An antibody Fv against a DUF465 domain-containing protein

The starting design was an antibody Fv whose heavy chain (HC) and light chain (LC) both rested against the helices of its target, a DUF465 domain-containing protein from Polyangiaceae. All the structures and binding outcomes here were computed, and none was measured.

The target sequence was: MKQQVVSRALEAMAPQERLNLAEARHRECEARLRELGRRTYMTPAEQVEAADLKKKKLLAKDEITSLRRNLT

The starting design was: VH: EVQLVESGGGVVQPGRSLRLSCAASGFTFSKYDMHWVRQAPGRGLEWVAVISDDSGVTHYVDSVKGRFTISRDNSKNTLYLQMNSLRAEDTAVYFCASQLGGPFFVIDYWGQGTLVTVSS VL: DIQMTQSPSSLSASVGDRVTITCRASQSIDINLNWYQQKPGKAPNLLIFAAKYLVSGVPSRFSGSGSGTEFTLTISSLQPEDFAAYYCLQLRITSATFGQGTRLEIK

Co-folded model of the target and the binder:
């Protein structure tokens, strides 16, 4: 059985392309958070979703920061 | 090596319940969002449910809402699907699958599947 | 809910042919589209993620393109081992939807 094939593809990817993917994911999390933030009231389920999105957004931001540092 | 092994499938009558398990090994299970995907015999893939790495977020396809519950136990590296009020249209092979963590939204590991047959 | 419409639903082609399978999303999904191959009795295998990035070990005859609402999977020179079902998957934070699939049969 083969090991993780996406991880190998990511390791082989040009740093600029990895940066572009991380930026796209950050934008997706941010867009969903803005959509939730337009509501007068968030349900408990929406509050949990927002917390998860903030975590995923932070992970993407950390990767962006790391990649930009190494590209300079 | 990564392994996902489903179990708990079988033949049951309509209206009954069944619990599927998926044992994970070879990766840090607690860092991955996990999915169930099903495939009726001779049919296409249908996404069923997702659970976040910490169990805080779940989502379901409409046809199973209120009947199925996805859960996980990170201390046992195990994903579960509790299936209540089973119907004939729930007959399928059920796959356990993992979503790569970090900034990417991709399902990359799959189990072999377990067959659930709902018939009189 | 996001609908994924995959075409064609089945296709017969000869070894060496160029084949194209398309997926259309009911609303923009940006680049959040993955392609899977499934052989009979087996779990799906990931071919392409984020619309166009080839997974390690997948032959270079496979390629993906598209963004927004229209996506294609292309096999540039069909081989006998490419006989399979193919699925697109839109996968975002709050939703996931497979296309209905394409059965590729080799003449």

With residues numbered sequentially along each chain, the third HC loop laid Phe104 against target Leu10 and Leu21, and Phe105 against target Arg25 and Glu28. HC Asp33 formed a salt bridge with target Lys56, while HC Asp53 and Asp54 paired with target Lys55, close to the like charge of target Asp52. LC Phe49 covered a hydrophobic target patch of Val6, Ala9, Leu10 and Met13.

The first variant combined HC D54L, D108H and Y109R, and as far as predicted binding went, it was neutral. HC Leu54 gave up both the attraction to target Lys55 and the repulsion from Asp52, which may have cancelled out. HC His108 still lay against target Val6, and HC Arg109 found no lasting partner. The starting design stayed in place.

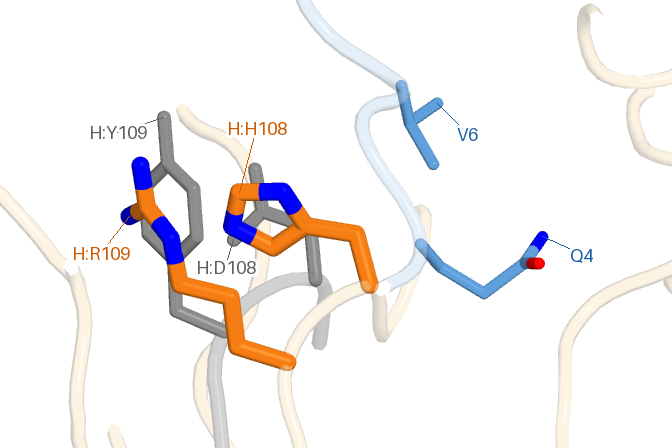
HC D108H and Y109R are shown near target Gln4 and Val6, with old side chains gray, new ones orange and target residues blue. Dashes in these pictures mark polar contacts in a single prediction; the text goes by what most predictions agree on, which may be fewer bonds.

After HC Y32F and G56A with LC F49Q, the binder was predicted to hold on about as tightly as before. LC Gln49 traded the hydrophobic patch for a hydrogen bond to the backbone of target Ala9. The pose shifted, and new contacts, including HC Phe32 against target Val5, may have compensated. These mutations were not kept.

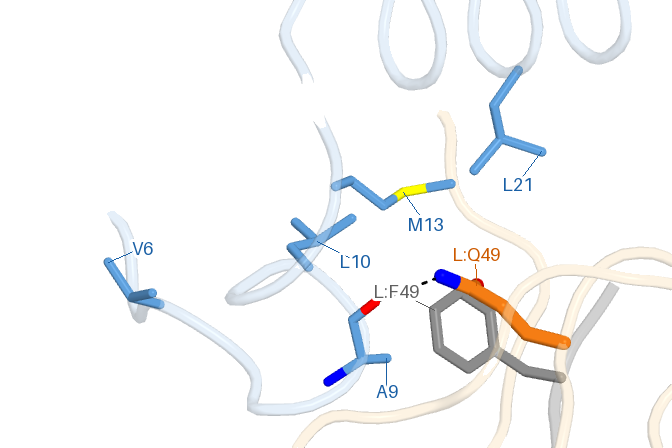
LC F49Q is shown with target Val6, Ala9, Leu10 and Met13.

Taken together, HC D53Y, D54S and F105L appeared neutral in the model and were set aside. Replacing the aspartates removed their salt bridges to target Lys55 along with their repulsion from Asp52, and HC Tyr53 leaned on target Lys56. HC Leu105 still reached target Arg25, though no longer Glu28.

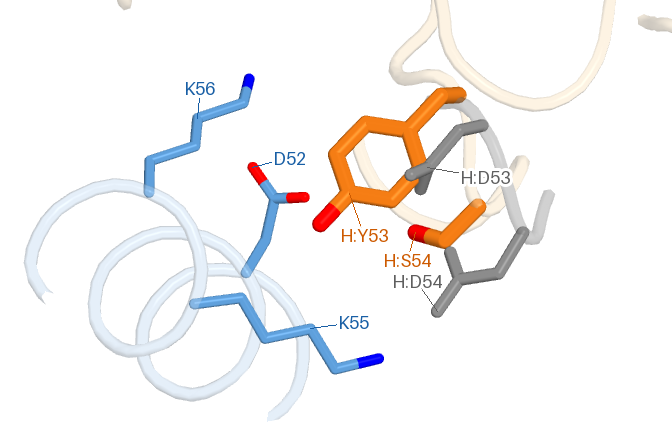
HC D53Y and D54S are shown with target Asp52, Lys55 and Lys56.

The variant with HC L100K, F105P and D108E was predicted to bind about as tightly as the starting design, and did not replace it. HC Lys100 left target Val6 to hydrogen-bond with Ser7, and HC Glu108 bonded to the backbone of target Val5 and Val6. Against these gains, HC Pro105 lost target Glu28, and HC Pro103 lost target Arg25 and Ala60.

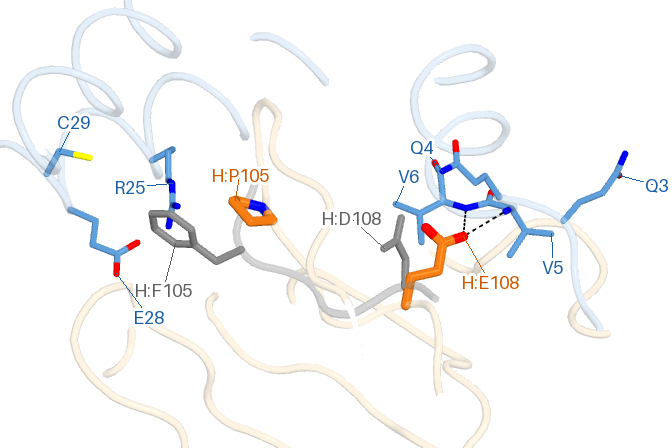
HC D108E and F105P are shown with target Val5, Val6, Arg25 and Glu28.

HC D54S and D108H with LC L54R preserved the predicted affinity but were not carried forward. None of the new side chains held a steady target contact, so the old HC Asp54 salt bridge and the contact of HC Asp108 with target Val6 seemed dispensable.

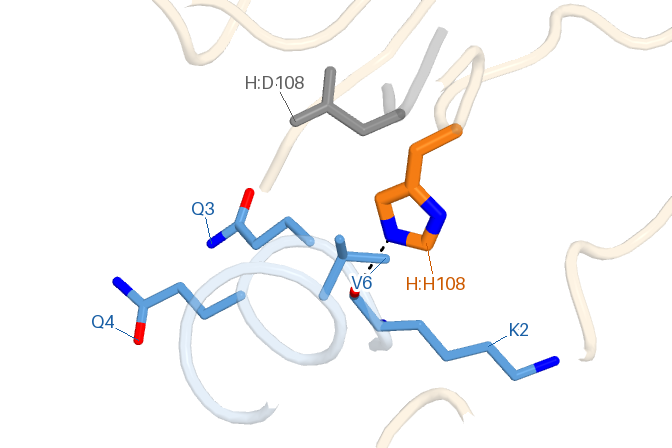
HC D108H is shown with target Lys2, Gln3, Gln4 and Val6.

For HC G56N and V57M, the computed verdict was neutral. HC Asn56 only grazed target Val48, as glycine had, and HC Met57 met the same target Val48 and Asp52 as the shorter valine. The starting design remained the best design so far.

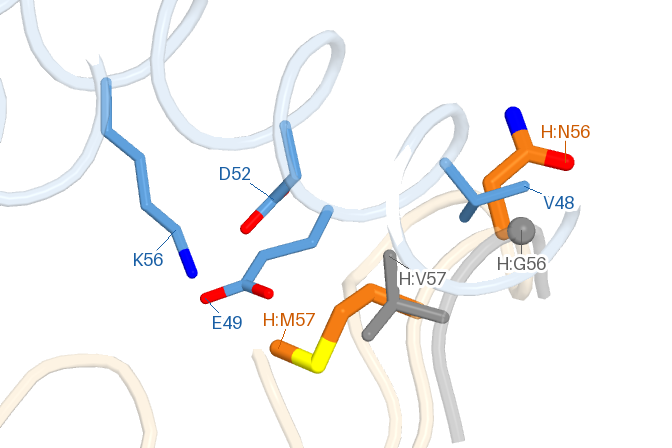
HC V57M and G56N are shown with target Val48, Glu49 and Asp52.

Next came HC F105N, which was beneficial for predicted binding. Where the ring had simply rested on target Arg25 and Glu28, asparagine hydrogen-bonded to both. An amide can both donate and accept hydrogen bonds, which probably suited this oppositely charged pair better than phenylalanine, leucine or proline did. LC Asn32 lost its own bonds to the pair, yet the variant became the best design so far.

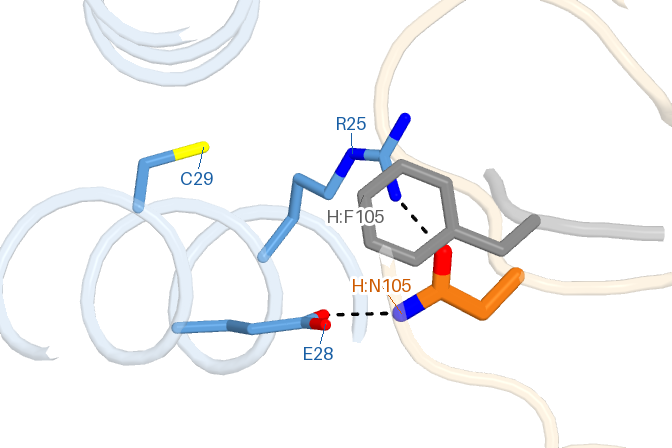
HC F105N is shown with target Arg25, Glu28 and Cys29.

After LC Y53K and I93K, the binder was expected to hold on far more loosely than the best design so far. LC Tyr53 had covered target Met13, Glu17 and Leu21, and LC Ile93 had nestled among target Arg25, Glu28, Cys29 and Leu53. Charged lysines may have suited these partly hydrophobic sites poorly, but no reliable pose emerged, so their contacts were unknown.

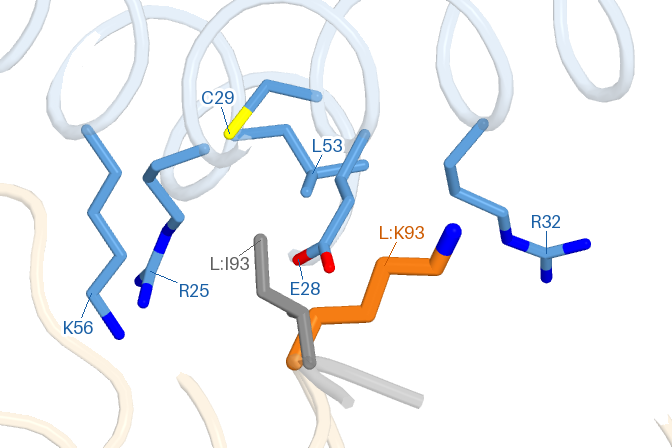
LC I93K is shown with target Arg25, Glu28, Cys29 and Leu53.

As a pair, HC P103L and F104Y appeared to favor binding in the model. HC Pro103 had touched target Ala22, Arg25 and Ala60, whereas leucine lay along Leu59, Ala60 and Glu63. HC Tyr104 kept the ring contacts with target Leu10 and Leu21 and added a hydrogen bond to Glu63, while the backbone of HC Gly102 bonded to target Arg25. Either mutation could have supplied the gain, and both were carried forward with HC Asn105.

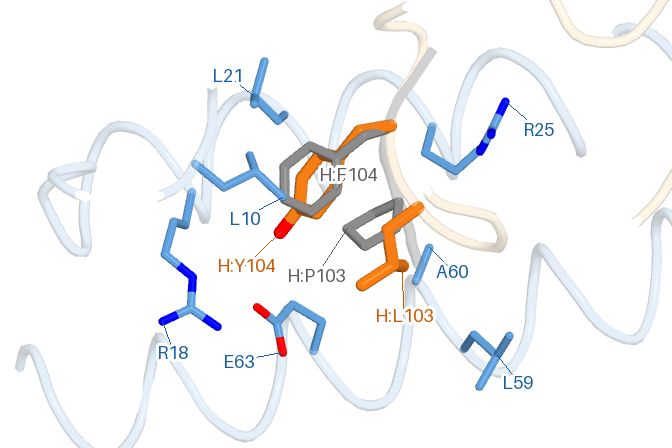
HC P103L and F104Y are shown with target Leu10, Leu21, Leu59, Ala60 and Glu63.

The variant carrying HC K31F with LC D30E and Y53R was predicted to bind far less tightly than the best design so far. HC residue 31 stayed clear of the target, and LC Glu30 kept a salt bridge that aspartate had been making with target Arg27. LC Arg53 paired with target Glu17 but gave up the tyrosine's contacts with Leu21 and Asn20, and LC Ile31 came away from target Ala24. Perhaps the new charge pair could not replace the lost packing.

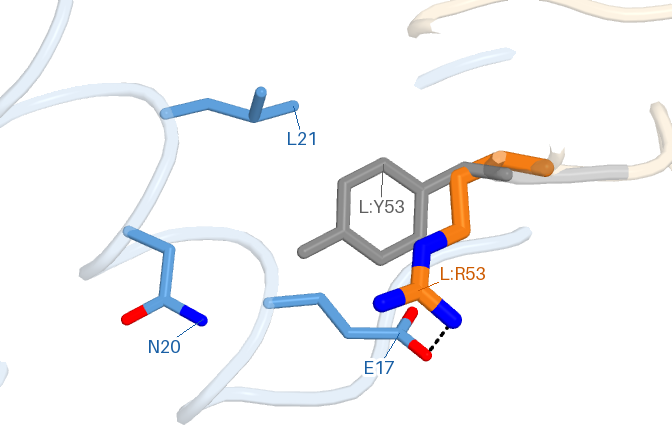
LC Y53R is shown with target Glu17, Asn20 and Leu21.

HC V57I and Y104N with LC Y53D lowered the predicted affinity. HC Asn104 no longer reached target Leu10 or Glu63, and LC Asp53 left target Leu21 and put a negative charge beside Glu17. The pose shifted, with HC residue 57 moving from target Asp52 to Glu49. Losing either ring, or adding the repulsion, could have explained the decline.

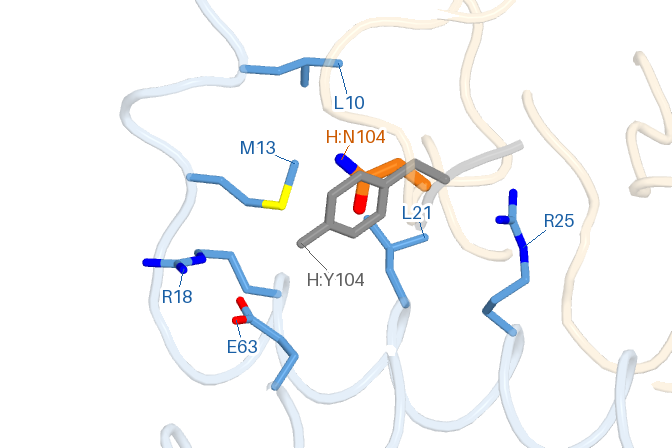
HC Y104N is shown with target Leu10, Leu21, Arg25 and Glu63.

For HC N105F and V106L, the computed verdict was unfavorable. Restoring phenylalanine exchanged the hydrogen bonds to target Arg25 and Glu28 for simple packing, while HC Leu106 gained a contact with target Ala9. This agreed with the earlier preference for asparagine, although the leucine may also have played a part.

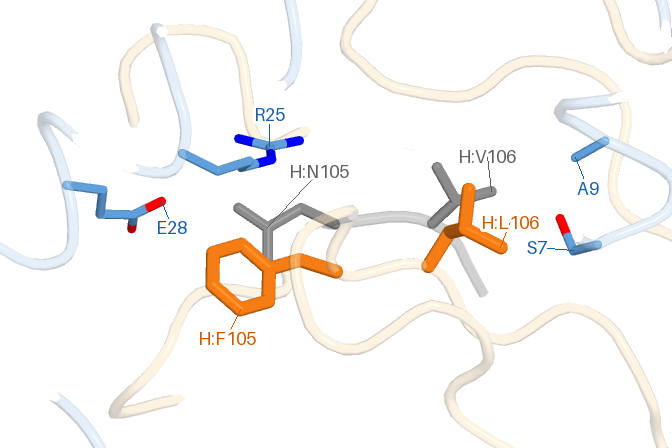
HC N105F and V106L are shown with target Ala9, Arg25 and Glu28.

As for HC L100A, G102T and D108E, their effect on predicted binding was beneficial. HC Leu100 had by then been only brushing the target, and the smaller alanine settled against target Val6. HC Thr102 kept the backbone bond to target Arg25 and reached Lys56 and Leu59, which glycine had not. The longer HC Glu108 left target Ser7 to lie against Val5 and Val6, bonding to the Val6 backbone. No mutation could be credited alone, and HC D108E had already appeared in a neutral variant. All three joined the best design so far.

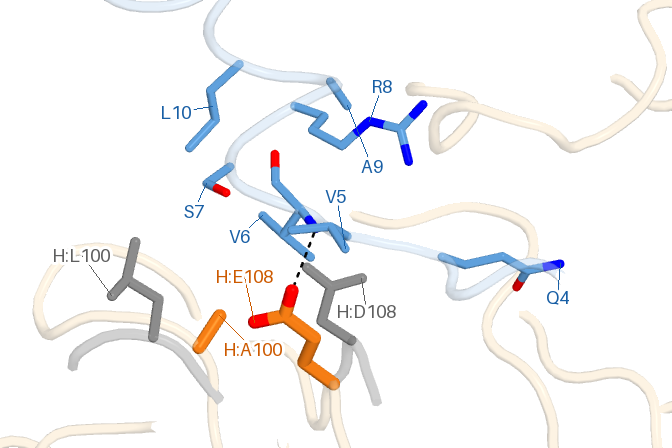
HC D108E and L100A are shown with target Val5, Val6 and Ser7.

After LC I31T and L91K, the modelled hold was looser than that of the best design so far. The smaller, more polar LC Thr31 lost target Ala24, and neighboring LC Asp30 lost its salt bridge to target Arg27. LC residue 91 had no stable target contact before or after, so any effect there was presumably indirect.

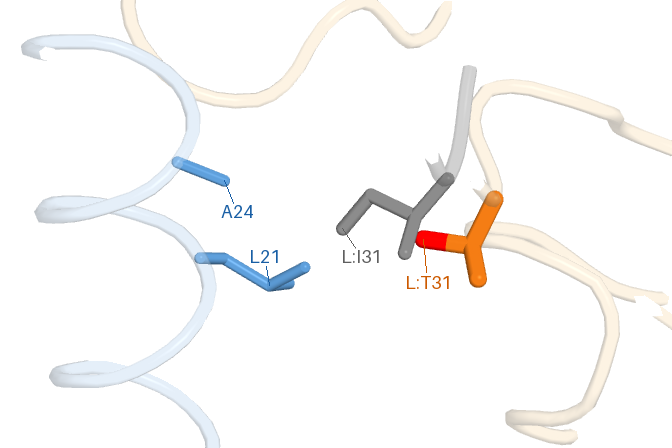
LC I31T is shown with target Leu21 and Ala24.

Taken together, HC S55G and LC I31T appeared to disfavor binding strongly in the model. LC Thr31 again lost target Ala24, and this time the pose shifted, separating HC Thr102 from target Leu59 and HC Glu108 from target Val6. The repeated decline cast suspicion on LC Thr31. HC residue 55 never engaged the target, so its contacts did not explain the larger drop.

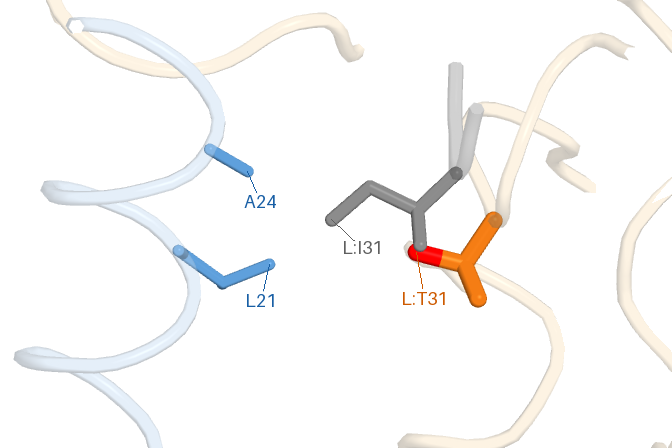
LC I31T is shown beside target Leu21 and Ala24.

The variant with HC A100L and LC I31W and S56Y was predicted to bind far less tightly than the best design so far. HC Leu100 met target Ser7 instead of Val6, while LC Trp31 and Tyr56 kept target Ala24 and Arg8, respectively. Elsewhere, LC Asp30 lost target Arg27, LC Ile93 lost target Lys56, and HC Thr102 lost target Leu59. Every mutation added bulk, which may have disturbed the surrounding fit.

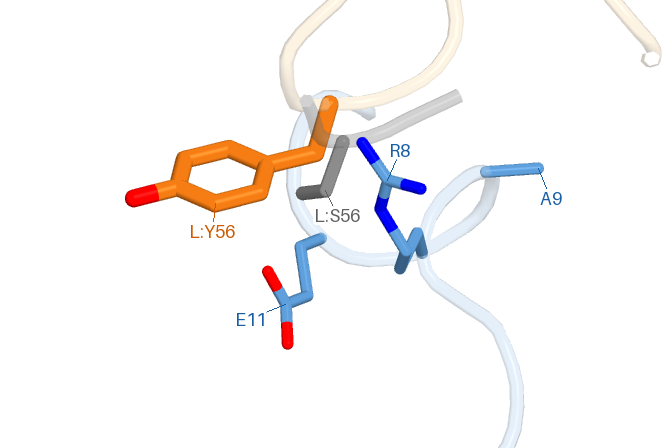
LC S56Y is shown with target Arg8, Ala9 and Glu11.

The best design overall therefore carried HC L100A, G102T, P103L, F104Y, F105N and D108E, all in the third HC loop. It was predicted to bind far better than the starting design, with moderate confidence in the modelled interface.

Its sequence was: VH: EVQLVESGGGVVQPGRSLRLSCAASGFTFSKYDMHWVRQAPGRGLEWVAVISDDSGVTHYVDSVKGRFTISRDNSKNTLYLQMNSLRAEDTAVYFCASQAGTLYNVIEYWGQGTLVTVSS VL: DIQMTQSPSSLSASVGDRVTITCRASQSIDINLNWYQQKPGKAPNLLIFAAKYLVSGVPSRFSGSGSGTEFTLTISSLQPEDFAAYYCLQLRITSATFGQGTRLEIK

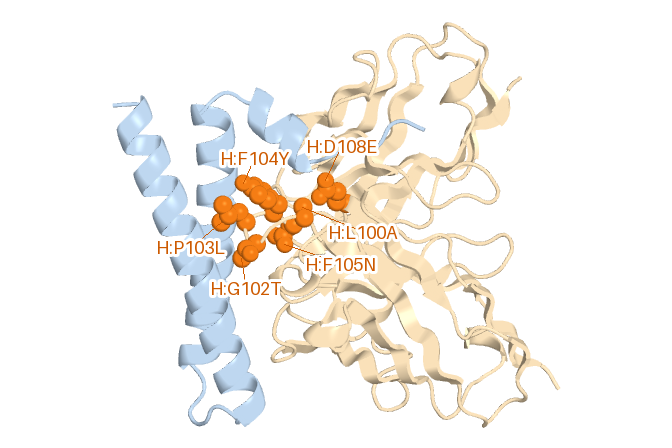
The whole final complex is shown with the target pale blue, the binder pale orange and the side chains that differ from the start as orange spheres.

So what did this target want from a binder? The predictions most clearly favored a small amide at HC 105, hydrogen-bonding to target Arg25 and Glu28. Other preferences emerged only in groups. These were leucine at HC 103 and threonine at HC 102 along the helix bearing target Leu59, an aromatic ring at HC 104 over target Leu10 and Leu21, and alanine at HC 100 with glutamate at HC 108 beside target Val6.

On the LC, the predictions favored keeping Tyr53 over target Met13, Glu17 and Leu21, Ile31 against target Ala24, Ile93 against target Leu53 and its neighbors, and an acidic residue 30 paired with target Arg27. Changes at HC 53, 54 and 56 made little apparent difference. The things to avoid, though each was tried only alongside other mutations, were a charge at LC 53, lysine at LC 93, a polar or very bulky residue at LC 31, and the loss of the ring at HC 104.